Interviewer: The target is the endoribonuclease Nob1 from a Thermoprotei archaeon: MESSTRFVFVERGGSRPKEPCIAVLDATAVLCGGLEVLREKLCYTVPEVLEEVKTTRHRAHLEAFMDLGLLKVSTPPGSYVNRALEAAKRTGDYERLSKTDLQVIALALQLSEERGESVELVSDDYAVQNVASHLGVKYRSLKVRPIKLRVKWAYKCTACGSIQQEYVEVCPICGHKMRRVSLRREEV

The starting nanobody, numbered sequentially along its chain, is: QVQLQESGGGLVQAGGSLRLSCTASGRILSRTWMGWFRQAPGKDREFVAAILWSRGLTDNAGSVKGRFTISRDNAKNTVYLQMNSLKPEDTAVYYCAADTSSIFTGPDDYDYWGQGTQVTVSS

Computed backbone of the complex, before any changes:
Amino acid sequence: MESSTRFVFVERGGSRPKEPCIAVLDATAVLCGGLEVLREKLCYTVPEVLEEVKTTRHRAHLEAFMDLGLLKVSTPPGSYVNRALEAAKRTGDYERLSKTDLQVIALALQLSEERGESVELVSDDYAVQNVASHLGVKYRSLKVRPIKLRVKWAYKCTACGSIQQEYVEVCPICGHKMRRVSLRREEV
Amino acid sequence: QVQLQESGGGLVQAGGSLRLSCTASGRILSRTWMGWFRQAPGKDREFVAAILWSRGLTDNAGSVKGRFTISRDNAKNTVYLQMNSLKPEDTAVYYCAADTSSIFTGPDDYDYWGQGTQVTVSS
């Protein structure tokens, strides 16, 4: 259950918080109409997202935005993909994330390091948001409330109680089934 | 094919300002991003700033945010990089670049490149 956190407006010496100007979209963001909402920003996505939306009306929007230069499609370097994959394994989200999700997270990580605070991953997928939070990548939602707690998941044997940080189907100690448990929850 | 010519580089003292210019030959497509990269000795080339030709939407590296401003003059086929509050670590060869591709590209994988102009910031 997501906790509710209210946005508190705070004035600081006449400055406003700067909104991100670059948005990295996953398939959920595209399917929720994200390109239209984010039309004032430079948008990025990965080729795999194009494949996931290829038979929907959203494909035409993607192509129109690409033709205007408002959407760039980029494949992140393998080093960033490996970092996203390792983070997903450490958070316990790996089994719930597609290869496309890992590519999107990796691209957002690359851009966040290169552009700083101006980058935001846009996704309605809570597992994507959780991994982004653990990587220090800014994120937002379009249709759902964003996570307010990030979680470190682990896997616990249903029989002997052994805990593994990474997904395993069966317990390496006794061979019984594993179930996912939360080890730690932190406010974001 | 697009040819890019930089100008405006030089030597400046820390805290000073410079304005770089990059003029492109031929017609620039509306989807084109034009921008600047830099490379210091012994370092990888890094993104500085870019602007969408048709709409003036900008993209800026975190390291130069607030100090550098990119702009364009569509009539002159020119982009400018106004560099303020310069620091010795800004010393580099600055390259103008254009991304005109409709195919998949990396965030910093631009199609056309200028020859570069040296910027040296003394302490």
């Amino acid at each position: 259950m997501e906790s509710s956190t209210r946005f508190v407006f705070v004035e600081r010496g006449g400055s406003r918080p700067k909104e991100p100007c670059i948005a990295v979209l996953d398939a959920t963001a595209v399917l929720c109409g994200g390109l239209e909402v984010l039309r004032e920003k430079l948008c990025y996505t990965v080729p795999e997202v194009l494949e996931e939306v290829k038979t929907t009306r959203h494909r035409a929007h993607l192509e129109a935005f690409m033709d205007l230069g408002l959407l760039k499609v980029s494949t992140p370097p393998g080093s960033y993909v490996n970092r996203a994959l390792e983070a997903a394994k450490r958070t316990g989200d790996y089994e719930r994330l597609s290869k496309t999700d890992l590519q999107v997270i990796a691209l957002a990580l690359q851009l966040s390091e290169e552009r700083g605070e101006s980058v935001e991953l846009v996704s309605d997928d809570y597992a994507v948001q959780n991994v982004a939070s653990h990587l220090g990548v800014k994120y937002r939602s379009l249709k759902v409330r964003p996570i307010k707690l990030r979680v470190k998941w682990a896997y616990k044997c249903t029989a002997c109680g052994s805990i593994q940080q990474e997904y395993v189907e069966v317990c390496p100690i006794c061979g019984h089934k594993m179930r996912r448990v939360s080890l730690r929850r932190e406010e974001v | 094919q697009v040819q890019l010519q930089e100008s405006g580089g030089g030597l400046v003292q820390a805290g000073g300002s410079l304005r770089l210019s990059c003029t492109a030959s031929g017609r620039i497509l509306s989807r084109t991003w034009m921008g600047w990269f830099r490379q210091a000795p012994g370092k990888d080339r890094e993104f500085v700033a870019a602007i969408l030709w048709s709409r003036g939407l900008t993209d800026n590296a975190g390291s130069v945010k607030g100090r550098f401003t990119i702009s364009r003059d569509n009539a002159k086929n020119t982009v400018y990089l106004q560099m303020n509050s310069l620091k010795p670590e800004d010393t580099a060869v600055y390259y103008c670049a254009a991304d005109t591709s409709s195919i998949f590209t990396g965030p910093d994988d631009y199609d056309y490149w200028g020859q570069g102009t040296q910027v040296t910031v003394s302490s």

Designer: Every structure and binding effect we discuss is computed rather than measured.

Interviewer: The first candidate makes T58S and D59K in the nanobody's CDR2. What happens?

Designer: Predicted affinity is lower, so the starting design stays. T58 has no steady contact, but D59 rests against target L42 and R115 and forms a salt bridge with the arginine. The candidate has no reliable pose. Lysine would bring like charges together, a plausible cause, though the two mutations aren't separated.

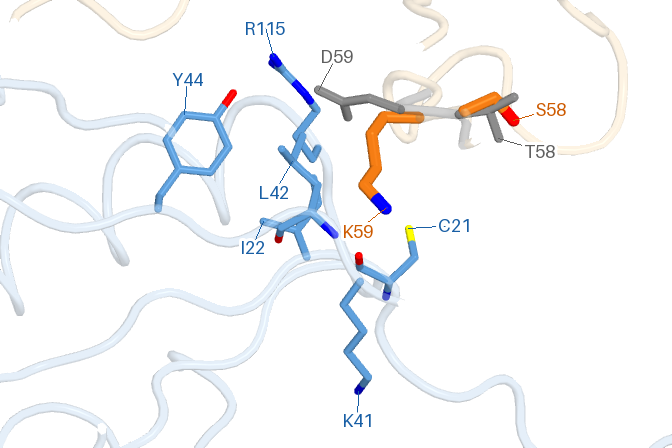
T58S and D59K are overlaid on the earlier pose near target L42 and R115, with old side chains gray, new ones orange and target residues blue. Throughout, dashed lines are the polar contacts of just the one model drawn; the text counts only contacts that most of the models share.

Interviewer: What about R55S with L57T, in the same loop?

Designer: The modelled interface deteriorates, and both are dropped. R55 pairs with target E40 and lies against L70, while L57 contacts target K41 and L42. Short polar side chains probably cannot cover that surface, but the new placement is too uncertain to tell.

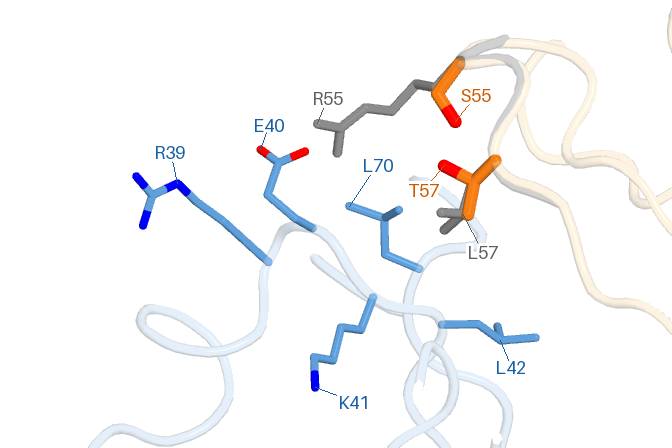
R55S and L57T are overlaid on the earlier pose beside target E40, K41, L42 and L70.

Interviewer: And D99Q with S102A, in CDR3?

Designer: Predicted affinity is much higher, making this the best design so far. D99's salt bridge to target K72 becomes a hydrogen bond from glutamine. S102 only grazes target M66, whereas alanine packs against it and makes a backbone hydrogen bond with target V73. A methyl group suits methionine, and neutral glutamine may be easier to bury than aspartate. Either mutation, or both, could be responsible.

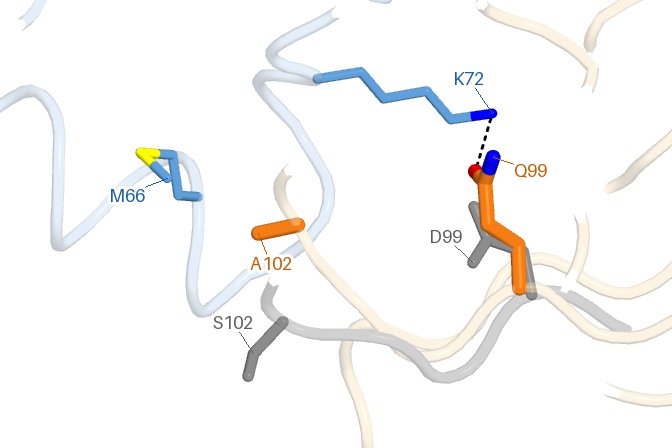
D99Q and S102A are shown with target M66 and K72.

Interviewer: How do L52N and S54D fare in CDR2?

Designer: The modelled interface deteriorates sharply against that new best. L52 sits against target G69, and S54 just brushes target L68. No dependable pose emerges, so I can only infer that an amide and an acid are poor partners for this largely nonpolar patch.

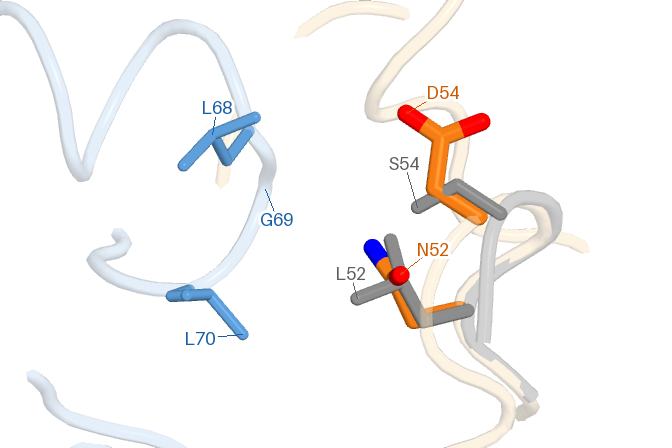
L52N and S54D are overlaid on the earlier pose near target L68, G69 and L70.

Interviewer: What does G56L do by itself?

Designer: It gives much lower predicted affinity, with no trustworthy pose. G56 has no lasting contact with the target, so lost contacts don't explain this. Glycine allows backbone angles that other residues resist, and CDR2 may need that freedom.

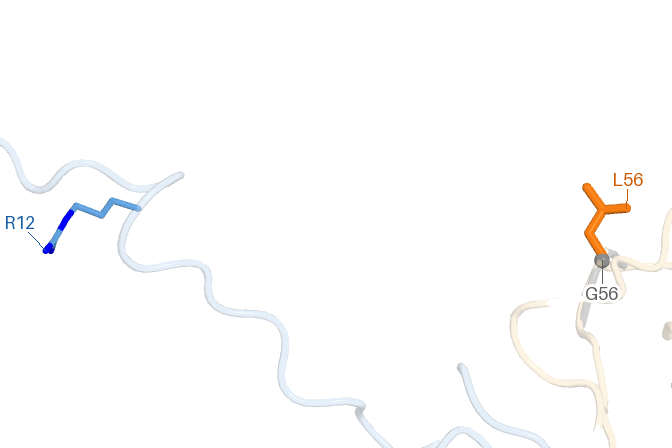
G56L is shown with target R12.

Interviewer: And exchanging one aromatic for another in CDR1, W33Y?

Designer: Predicted affinity is far lower. W33 lies against target L42 and K72 and hydrogen-bonds to the backbone of G69. With tyrosine, the complex is no longer confidently placed. Its smaller ring and differently positioned donor probably cannot do both jobs.

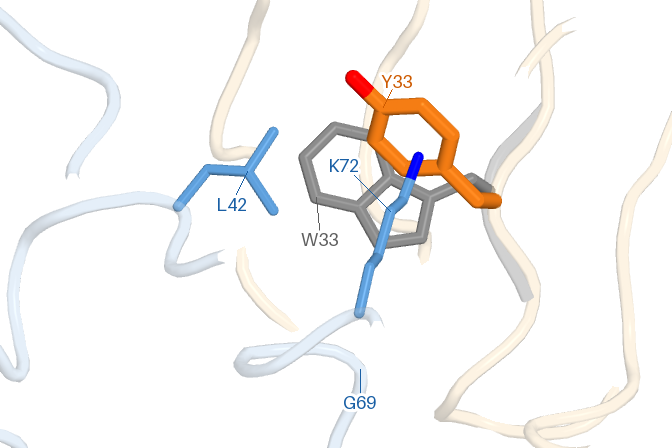
W33Y is overlaid on the earlier pose among target L42, G69 and K72.

Interviewer: What comes of P107R in CDR3?

Designer: The modelled interface deteriorates, so proline stays. It nestles against target Y44, Q110 and L111. Arginine gives those up to contact target E114 and form a salt bridge with it, and the like-charge approach between nanobody D108 and E114 disappears. The charges look better matched, yet that apparently doesn't repay the lost packing.

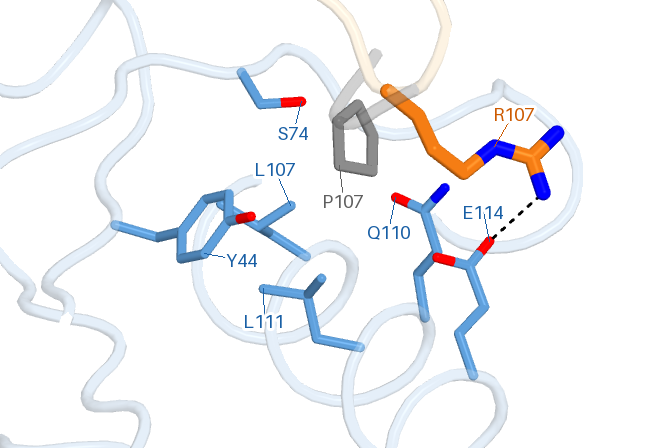
P107R is shown with target Y44, Q110, L111 and E114.

Interviewer: Suppose that position takes leucine, P107L, together with T105N?

Designer: Predicted affinity is much lower, and the pose is unresolved. T105 makes a backbone hydrogen bond with target T75. Leucine keeps position 107 nonpolar but lacks proline's compact, rigid ring. Either mutation might disturb the loop's shape.

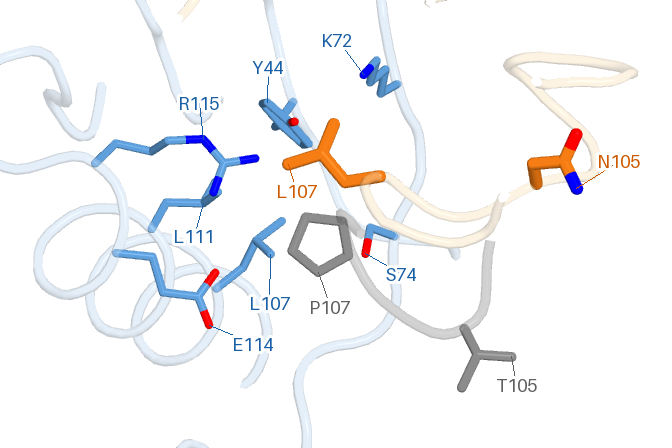
T105N and P107L are overlaid on the earlier pose near target Y44, S74 and L111.

Interviewer: How about D108L and Y110F, further along CDR3?

Designer: Here the modelled interface deteriorates badly, leaving no credible pose. D108 sits near the like charge of target E114 but also forms a salt bridge with target R115, and leucine would remove both effects. Nanobody Y110 hardly reaches target K72, though its hydroxyl could matter within the nanobody. The loss can't be assigned to just one.

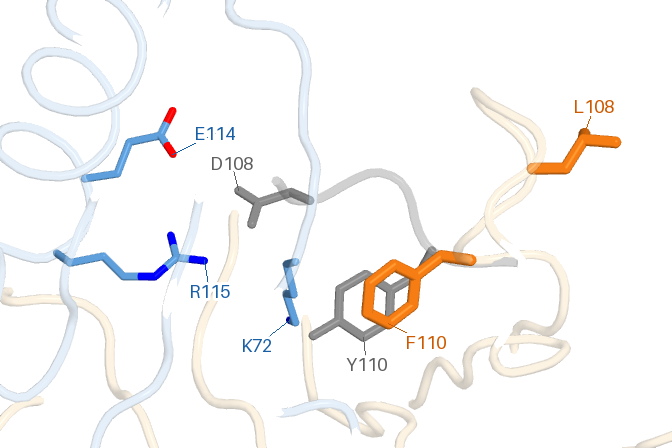
D108L and Y110F are overlaid on the earlier pose with target K72, E114 and R115.

Interviewer: Back in CDR2, what is the result of L52I with R55Q?

Designer: Much lower predicted affinity. Isoleucine keeps leucine's contact with target G69. In the best design so far, R55 leans on target L70 without its earlier salt bridge, and glutamine only skims that leucine. Arginine's long aliphatic stem may be useful, or isoleucine's branching may strain the loop. The small contact change doesn't fully explain so large a loss.

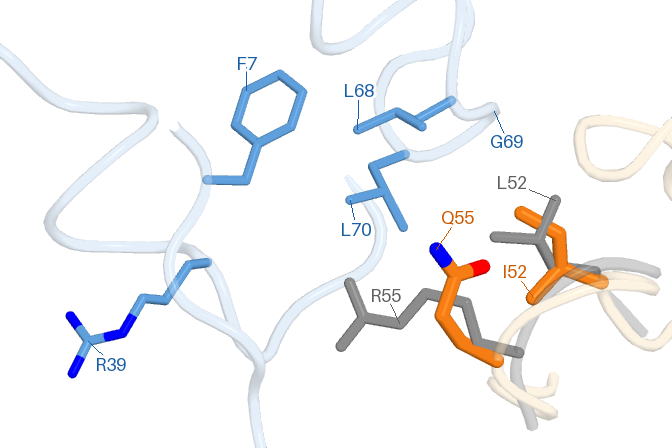
L52I and R55Q are shown with target L68, G69 and L70.

Interviewer: And R31P in CDR1, combined with G56R?

Designer: Predicted affinity is again far lower, with no settled pose. R31 lies along target D67 and L68 and forms a salt bridge with D67, which proline cannot do. G56R also replaces the glycine whose earlier substitution was costly, so both are suspects.

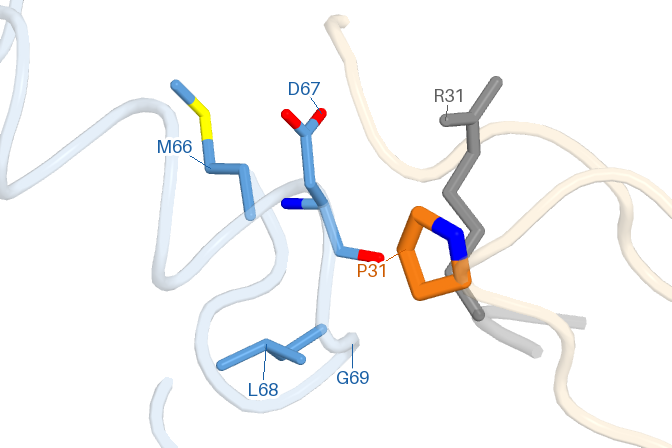
R31P is shown with target D67 and L68.

Interviewer: What if P107R is paired with L57I?

Designer: The modelled interface deteriorates severely, and the nanobody's position is uncertain. L57 rests on target L42, and P107 on target Y44, Q110 and L111. Since P107R alone costs less, isoleucine seems to add harm in this combination, perhaps because it branches closer to the backbone.

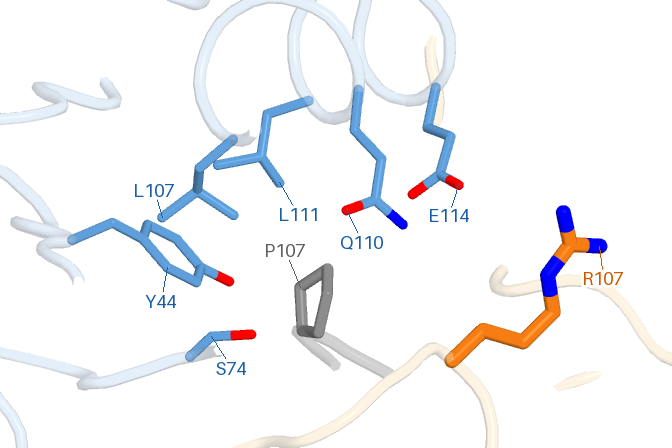
P107R is overlaid on the earlier pose near target Y44, Q110, L111 and E114.

Interviewer: Where do S54Y and A102G lead?

Designer: To much lower predicted affinity, without a convincing pose. Glycine removes the methyl group that meets target M66 and may loosen the backbone bonded to target V73. Tyrosine adds bulk where S54 scarcely meets target L68. Both are possible causes.

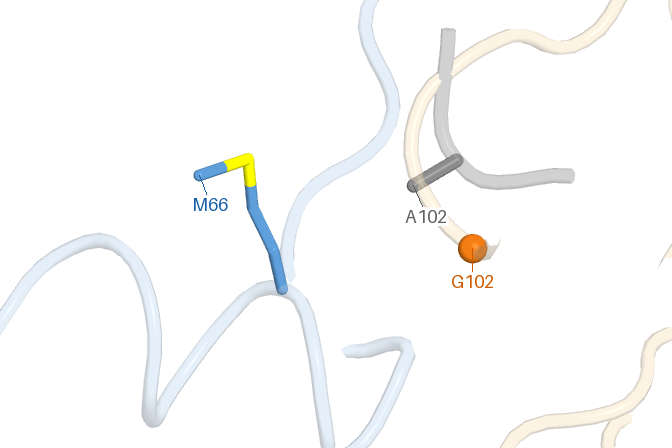
A102G is shown with target M66.

Interviewer: What does I103V change in CDR3?

Designer: Predicted affinity is essentially unchanged, and the best design so far keeps isoleucine. I103 contacts target M66 and V73, while valine, one carbon smaller, retains only V73. That suggests the extra reach to M66 contributes little.

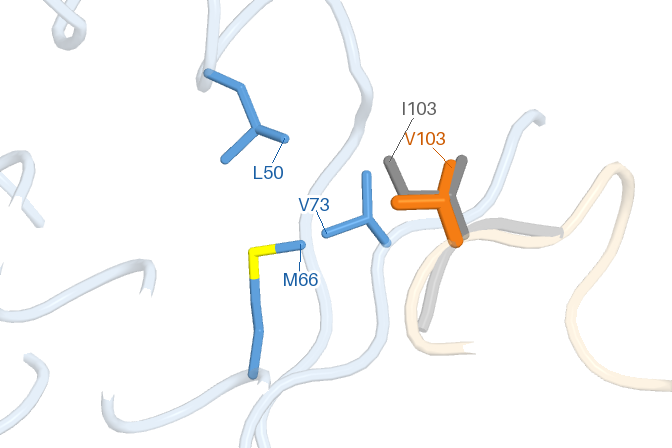
I103V is shown with target L50, M66 and V73.

Interviewer: And its neighbour, F104L?

Designer: The modelled interface improves greatly, and this becomes the best design so far. F104 lies against target K72 and makes backbone hydrogen bonds with target V73 and T75. Leucine keeps the K72 contact and the V73 bond, loses the T75 bond, and adds packing against target S74. Nanobody Q99 now packs against K72 too. The smaller side chain probably lets CDR3 fit more closely along this strand.

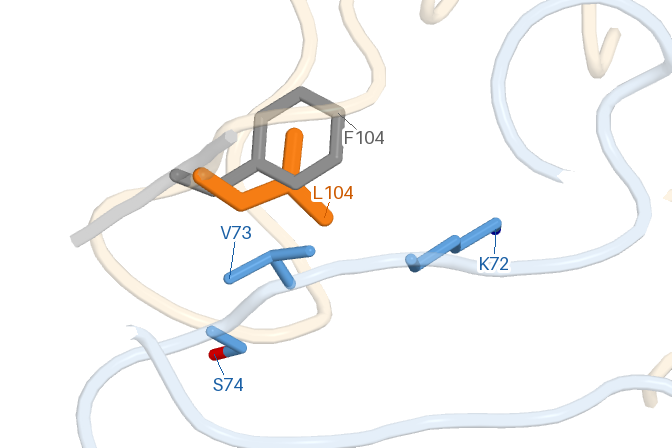
F104L is shown with target K72, V73 and S74.

Interviewer: From there, what about L104W with P107S?

Designer: Predicted affinity is much lower, so neither is kept. Tryptophan still touches target K72 but loses the S74 contact and the V73 bond. Serine trades proline's packing for a backbone hydrogen bond to target S74, and nanobody D59 gains a hydrogen bond to target Y44. However, nanobody Q99 loses both interactions with K72, and A102 loses its bond to V73. The bulky ring, the missing proline, or both may pull CDR3 off the strand.

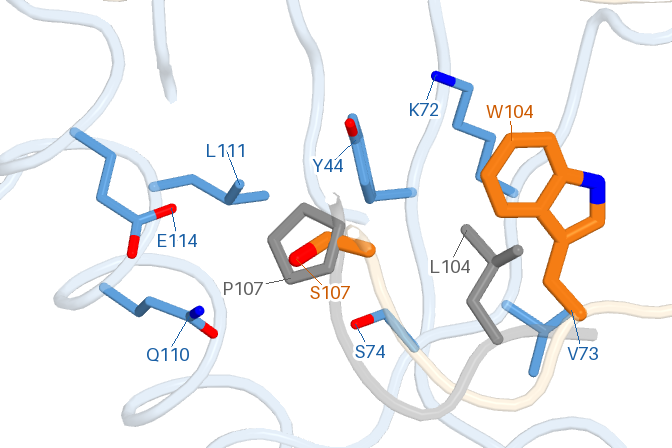
L104W and P107S are shown with target Y44, K72, V73, S74 and L111.

Interviewer: Which design is best overall?

Designer: The one carrying D99Q, S102A and F104L. It has a confidently modelled interface and much higher predicted affinity than the start: QVQLQESGGGLVQAGGSLRLSCTASGRILSRTWMGWFRQAPGKDREFVAAILWSRGLTDNAGSVKGRFTISRDNAKNTVYLQMNSLKPEDTAVYYCAAQTSAILTGPDDYDYWGQGTQVTVSS

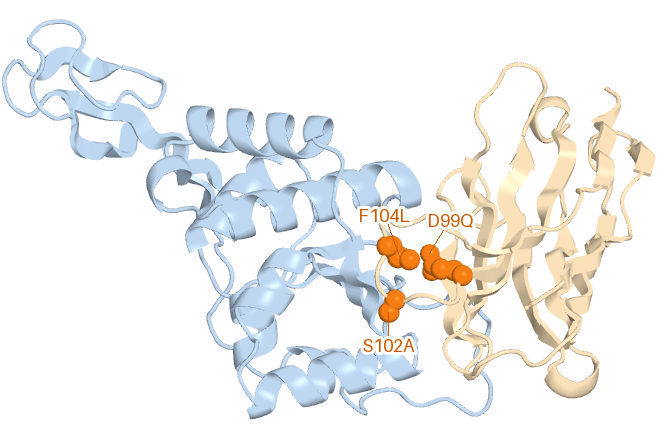
The final complex has the target in pale blue, the nanobody in pale orange and the changed side chains as orange spheres.

Interviewer: What does this target want from a binder?

Designer: The predictions favor a CDR3 fitted closely along the target strand from K72 to S74, with backbone hydrogen bonds to V73. In the nanobody, that means a medium aliphatic side chain at 104, isoleucine or valine at 103, and, supported only as a pair, glutamine at 99 facing target K72 and alanine at 102 facing target M66. Compact P107 suits the patch formed by target Y44, Q110 and L111.

Around that core, they favor keeping W33 against target L42, G69 and K72, and glycine at nanobody position 56. Nanobody L52, R55 and L57 cover target G69, L70 and L42, R31 covers target D67 and L68, and the acids D59 and D108 pair with target R115 while framework F47 packs against it. These roles are less certain, since none of those residues is mutated alone.

The predictions argue against large aromatics at 104, replacing W33 or G56, and giving up P107's packing for a salt bridge. They also suggest caution with polar substitutions or altered branching at the CDR2 leucines, and with removing the acids beside target R115.